The target is bacterial holo-[acyl-carrier-protein] synthase.

Target sequence: MAVSGVGVDLVQVKRIEAMFNRFPDRVRNRIFTSAEVEFCEGIAGKYLSYAGRFAAKEAFAKALGTGLRGVIGWQEIEICDNERSRPTIKVKGRAQEYLGKRKVHLSITHLPDYAAAVVVIED

Starting minibinder: DDEDEGAIPILAVILRQEIIGGDPDDAKEMVKSLKKKVVKRLIKETESDKKRAEKAGNKYAVKVADELLKILKS

A model of the two together, with the target as the first chain:
Amino acid sequence: MAVSGVGVDLVQVKRIEAMFNRFPDRVRNRIFTSAEVEFCEGIAGKYLSYAGRFAAKEAFAKALGTGLRGVIGWQEIEICDNERSRPTIKVKGRAQEYLGKRKVHLSITHLPDYAAAVVVIED
Amino acid sequence: DDEDEGAIPILAVILRQEIIGGDPDDAKEMVKSLKKKVVKRLIKETESDKKRAEKAGNKYAVKVADELLKILKS
Repeated sequence: MAVSGVGVDLVQVKRIEAMFNRFPDRVRNRIFTSAEVEFCEGIAGKYLSYAGRFAAKEAFAKALGTGLRGVIGWQEIEICDNERSRPTIKVKGRAQEYLGKRKVHLSITHLPDYAAAVVVIED
Repeated sequence: DDEDEGAIPILAVILRQEIIGGDPDDAKEMVKSLKKKVVKRLIKETESDKKRAEKAGNKYAVKVADELLKILKS
């Protein structure tokens, strides 16, 4: 078993909140899946949760490799909360094609003003 | 403190997602609402991303970056 990619990202919560306020429909429709929006809107501290998901998607794109960051469809990446364990990543479409059969590991941590995510892709 | 300016990396992601999965006219509309200083910063960010895509040999990423640059510079 070998690590084939690693990605890390930090996201300021207030920057995510600002983009929701400035471009609400675009953020909802282009960045997050409907399931992610439904989950985040149902909890306290929603912008921290949105920031974590943004960081996770960015970290995933980084882990896939140089040059893929700007072209992965973010609607094709969904961060899924599991009530009993840490969140997971579900991918489809072009993101799945780039990922292939490799396994993806995700960890998200939340601070008062930031969310951070690390993604590890292993063969 | 201009919130758009502080969120350049996030704005860049939104704009690219409009091109990849949406209508380029939606990206044009978004750019029209941005201050010139923000647009200049987005051009610089996009040119940097294009260089990385070229080094990686990713033609599709280069094409998306070029399309965004055309919109930002228009």

All structures and binding outcomes here are computational predictions, and none has been measured.

The first mutant, E3K+A61N, comes out behind the starting design in the prediction. In binder helix 1, E3 rests on the target's A18, whereas lysine only grazes target M19. In helix 4, A61 sits against the target's V71, a contact that loosens with polar asparagine. Either loss could matter, and the starting design remains the template.

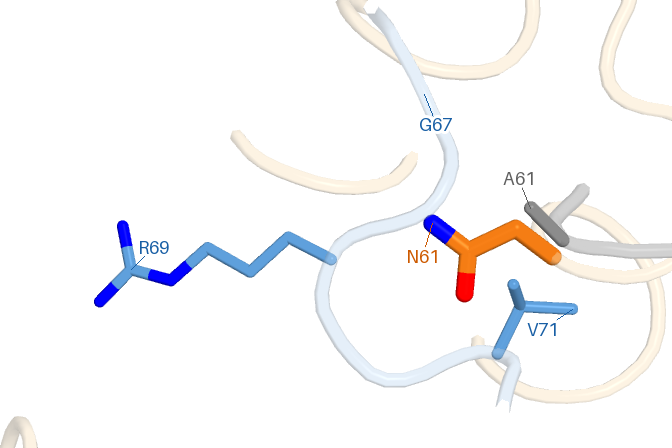
A61N beside target G67, R69 and V71, with the old side chain in gray, the new one in orange and target residues in blue. The close-ups each come from a single predicted structure, whose polar contacts are dashed; the discussion ignores those that don't recur across predictions.

D4G+V13S also falls behind. In helix 1, glycine gives up D4's salt bridge to the target's R22, although binder E3 takes it over. Serine keeps V13's contacts with target F54 and W74 and adds a hydrogen bond to target E58. That bond may be poor compensation for losing a greasy side chain against aromatic rings.

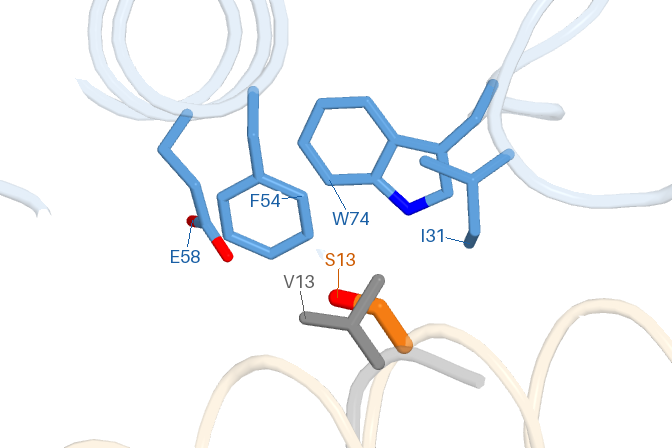
V13S with target I31, F54, E58 and W74.

E3P comes out ahead in the prediction and becomes the template. Proline only brushes the target's R15, A18 and M19, and some packing further along helix 1 is lost, so the contacts do not explain the gain. Proline often suits the first turn of a helix and may steady it here.

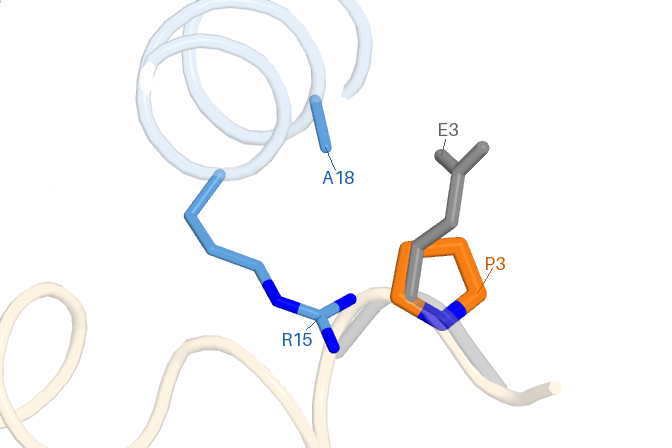
E3P next to target R15 and A18.

L11S+R16E lands far behind, with no reliable binding pose. In the template's helix 1, L11 covers the target's M19 and F23, a nonpolar patch ill suited to serine. Binder R16 lies on target G70, close to the like charge of target R69. Glutamate should relieve that repulsion, but any benefit fails to rescue the pair.

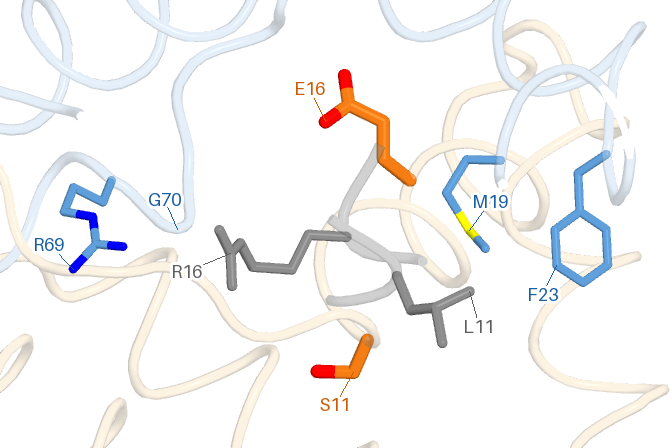
R16E+L11S laid onto the template's pose, with target M19, F23, R69 and G70.

With D26H+A27G, the prediction drops far behind and cannot settle on a pose. Both edits are in helix 2, where D26 hydrogen-bonds with the target's R26 through a backbone atom and A27 just reaches the same arginine. Histidine removes a negative charge from an arginine-rich area, and glycine may weaken the helix.

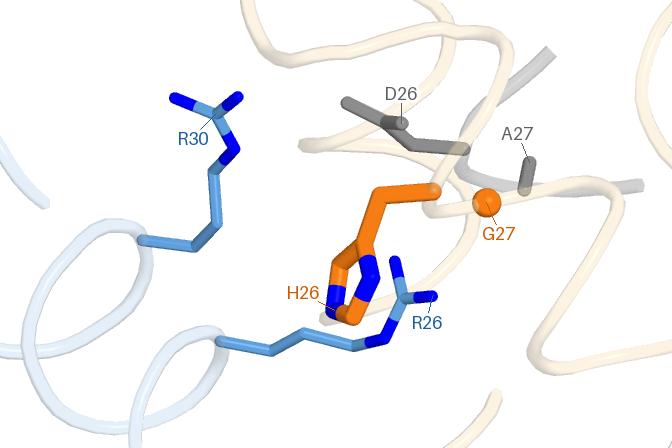
D26H+A27G overlaid on the template's pose, near target R26 and R30.

Q17E+E29G comes out behind. From helix 1, Q17 hydrogen-bonds to the target backbone at I72 and W74. Glutamate keeps only the W74 bond, probably because it cannot donate hydrogen bonds as an amide can. In helix 2, glycine also removes E29's salt bridge to target R26, so the cost may be shared.

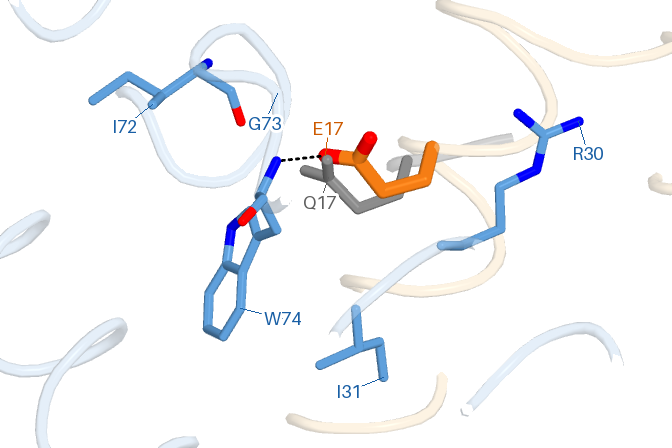
Q17E among target R30, I31, I72, G73 and W74.

E18A+I20L moves ahead in the prediction, and both helix 1 edits join the template. Alanine gives up E18's salt bridges to the target's R26 and R30 but still touches R30, while binder D26 now pairs with R26. Leucine lies on target V71 as isoleucine did, and binder V13 gains contact with target I31. The helix may seat better, since both new residues favor helical structure.

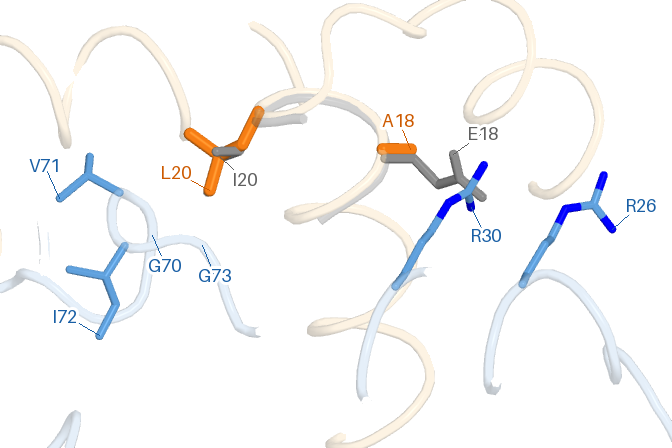
I20L+E18A with target R26, R30, G70, V71, I72 and G73.

A7V+A18G falls far behind, and no dependable pose emerges. These helix 1 alanines rest on the target's M19 and R30, respectively. Branched valine may crowd the first site, while glycine removes the side chain at the second. Both are also poorer helix formers than alanine.

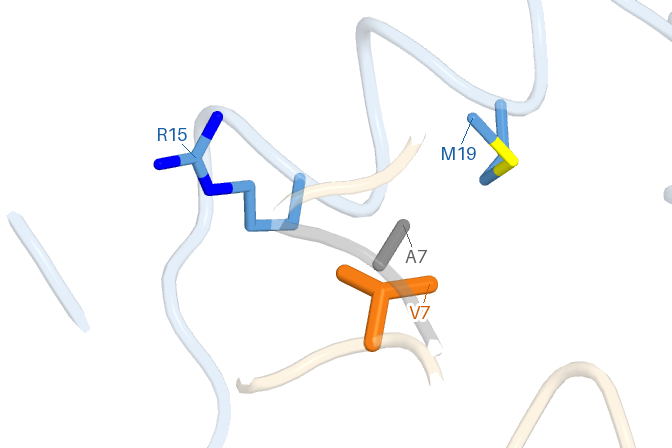
A7V placed on the template's pose, beside target R15 and M19.

P3I+I14D likewise ends far behind, without a credible pose. P3 has little contact to lose, but I14, in the middle of helix 1, nestles against the target's I31 and R26. Burying aspartate there is the likelier problem, even with an arginine nearby, though the two edits are not separated.

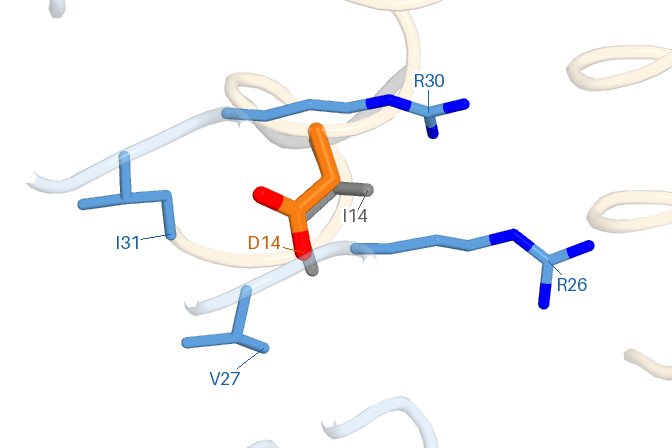
I14D laid onto the template's pose, with target R26, V27, R30 and I31.

L11I+E45Q comes out ahead and is carried into the template. In helix 1, isoleucine keeps L11's contact with the target's M19 but loses F23. In helix 3, E45 scarcely reaches target R69, and glutamine has no stable partner. A new salt bridge from binder loop residue D23 to target R30 may help, but the edited residues' own contacts offer no clear explanation.

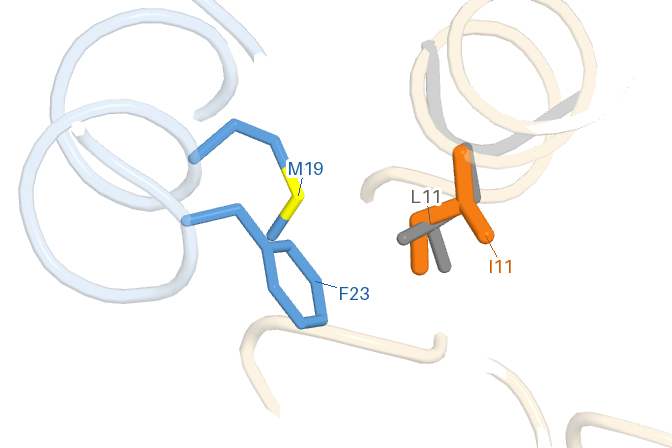
L11I beside target M19 and F23.

For D26E+L34T, the predicted result is far behind. Glutamate preserves D26's salt bridges to the target's R26 and R30. Threonine, in the loop after helix 2, still grazes target R22 but loses L34's faint contact with F23. Elsewhere, binder A18 leaves target R30 and binder D49 loses its salt bridge to target R69. These losses suggest a shift in fit, but do not readily explain so large a drop.

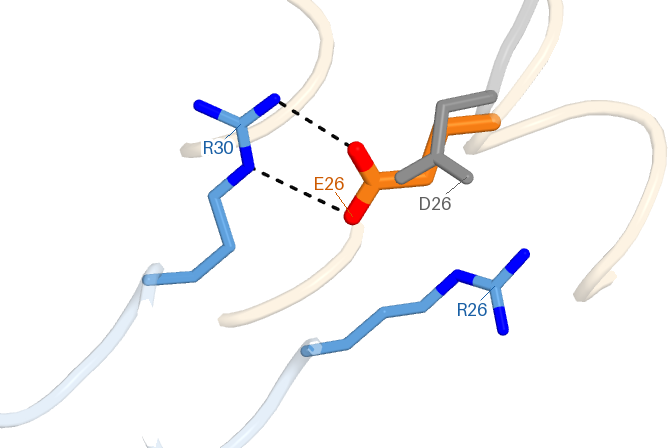
D26E with target R26 and R30.

E29P+S33N comes out far behind, its pose unresolved. E29 only skims the target's R26, while S33 makes a backbone-mediated hydrogen bond with target R22. Proline inside helix 2 probably distorts it, and the larger asparagine could also disturb the fit at its end.

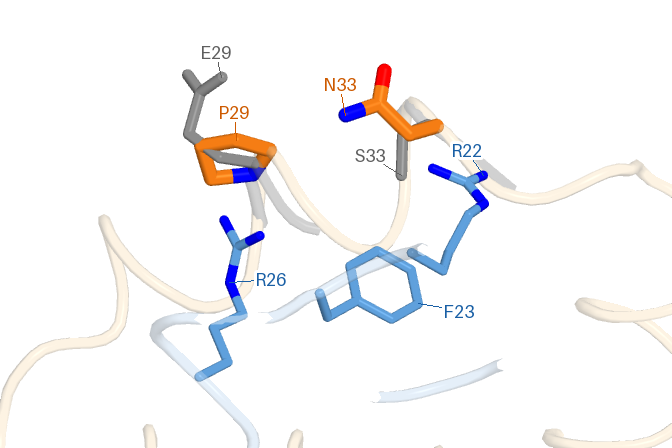
S33N+E29P overlaid on the template's pose, with target R22, F23 and R26.

A18W+M30R trails far behind, again with no trustworthy pose. Tryptophan may be too bulky where binder A18 meets the target's R30. In helix 2, M30 lies across target F23 and R26, so arginine there would replace nonpolar packing with a positive charge beside another.

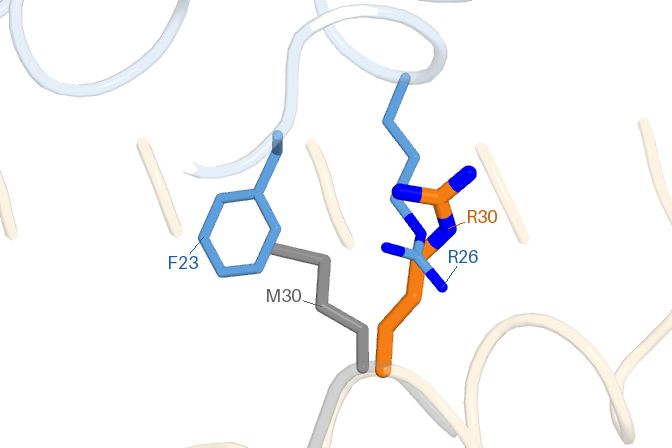
Binder M30R placed on the template's pose, near target F23 and R26.

The prediction puts V13A+D26K far behind and finds no convincing pose. Alanine would leave space where V13 fills against the target's I31, F54 and W74. Lysine would turn D26's attraction to target R26 and R30 into repulsion. Either change could account for the result.

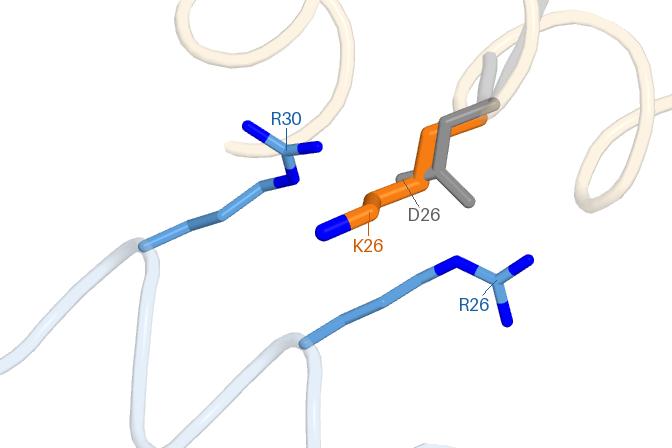
D26K laid onto the template's pose, beside target R26 and R30.

I10Y+L20M comes out far behind. In helix 1, tyrosine keeps I10's contacts with the target's R15, I16, M19 and F54 and extends to V11. However, binder A7 and I11 lose target M19, and binder V13 loses target I31, suggesting that the ring displaces the helix. Methionine also abandons L20's partner, target V71, for R69 and G70.

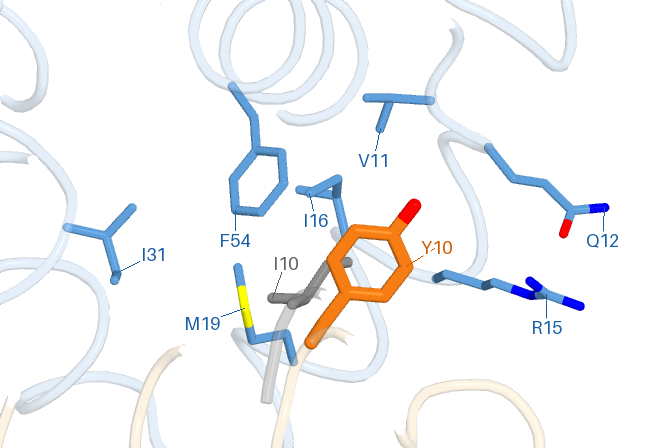
I10Y among target V11, Q12, R15, I16, M19, I31 and F54.

D26F alone comes out behind. Phenylalanine lies against the target's F23 and R26 but forfeits the salt bridges to R26 and R30, and helix 1 loses some packing on target M19 and I31. This single edit suggests that aspartate suits the site better than an aromatic ring does.

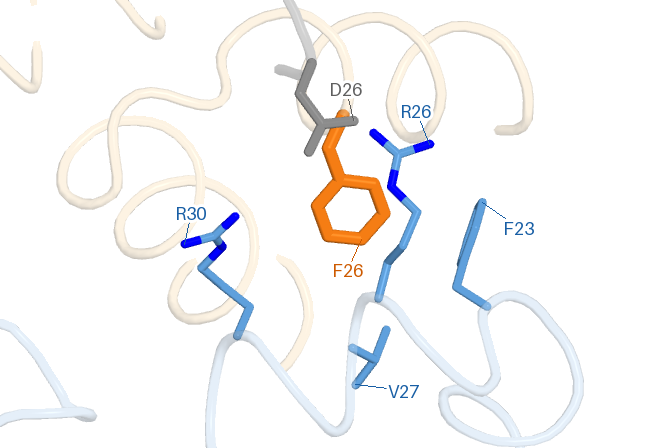
D26F with target F23, R26, V27 and R30.

A18E+L20I, which restores the starting residues at both positions, falls behind in the prediction. Glutamate regains its salt bridges to the target's R26 and R30, and isoleucine keeps contact with target V71. Yet binder D23 loses its pairing with target R30, and binder V13 leaves target I31. E18 may compete with the binder's other acids for the same arginines.

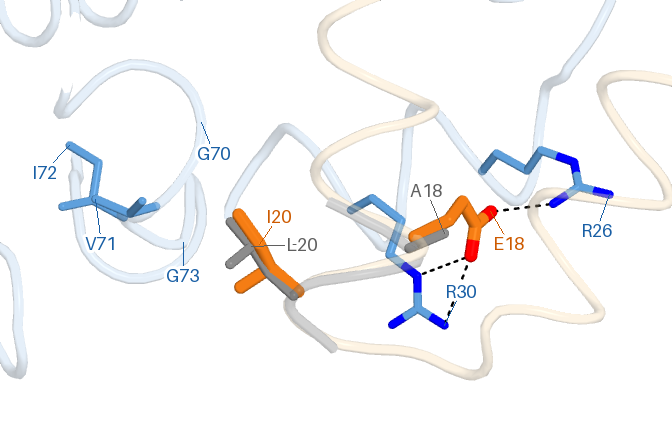
L20I+A18E with target R26, R30, G70, V71, I72 and G73.

A18E+L20T finishes far behind. Glutamate again pairs with the target's R26 and R30, while binder D23 and D26 lose their salt bridges there. Threonine hardly reaches target V71. Only position 20 differs from the previous mutant, so the further drop points to a preference for a larger nonpolar side chain there.

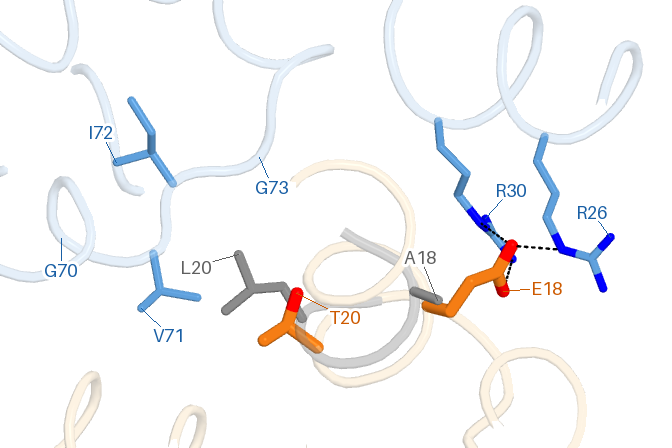
A18E+L20T near target R26, R30, G70, V71, I72 and G73.

P3F+A7D comes out about level in the prediction, and the template is unchanged. Phenylalanine packs against the target's M19, R22 and F23, far more fully than proline. Aspartate keeps A7's contact with target M19 and adds a salt bridge to target R15. These gains may be offset as binder D4 switches from target R22 to R15, and binder I10 and V13 lose target I16 and I31, respectively.

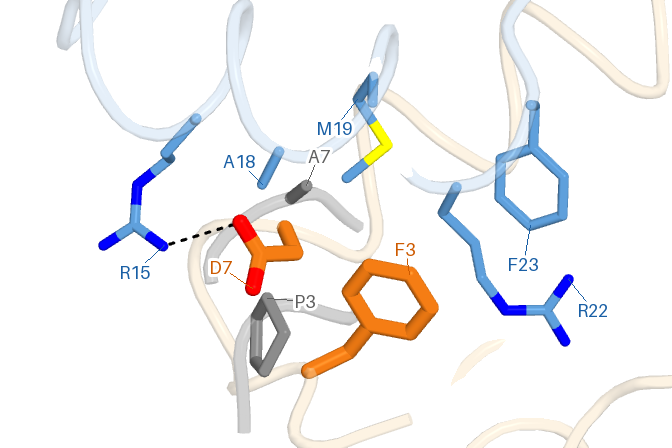
P3F+A7D with target R15, A18, M19, R22 and F23.

The best design carries E3P+L11I+E18A+I20L+E45Q. It comes out far ahead of the start in the prediction, with a confidently modelled interface.

Final minibinder: DDPDEGAIPIIAVILRQAILGGDPDDAKEMVKSLKKKVVKRLIKQTESDKKRAEKAGNKYAVKVADELLKILKS

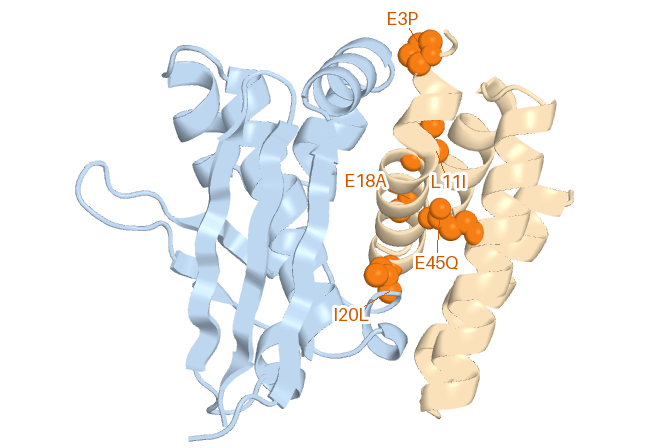
The final complex, with the target in pale blue, the binder in pale orange and side chains that differ from the start as orange spheres.

The predictions favor a binder whose first helix presents medium-sized nonpolar side chains. Binder I10, I11, V13 and I14 cover the target's I16, M19, I31, F54 and W74, while binder L20 meets target V71 and binder M30 meets target F23. Glutamine at binder position 17 supplies hydrogen bonds to the target backbone at I72 and W74. Alanine at 18, together with leucine at 20, does better than glutamate with isoleucine, and proline is preferred over glutamate at 3.

Around this core, the modelled interface places acids opposite arginines: binder D4 at target R22, binder D23 and D26 at target R30, with D26 also reaching R26, and binder D49 at target R69. Aspartate at 26 fares better than every replacement tried, although only phenylalanine is tested alone.

The predictions argue against polar or charged residues in the nonpolar core, large rings at binder positions 10 and 18, positive charges facing the target's R26 and R30, and glycine or proline in the middle of a helix. These warnings rest on paired edits, so the individual causes remain inferences. An added contact or salt bridge is not enough in itself, and the favored designs keep the existing packing seated.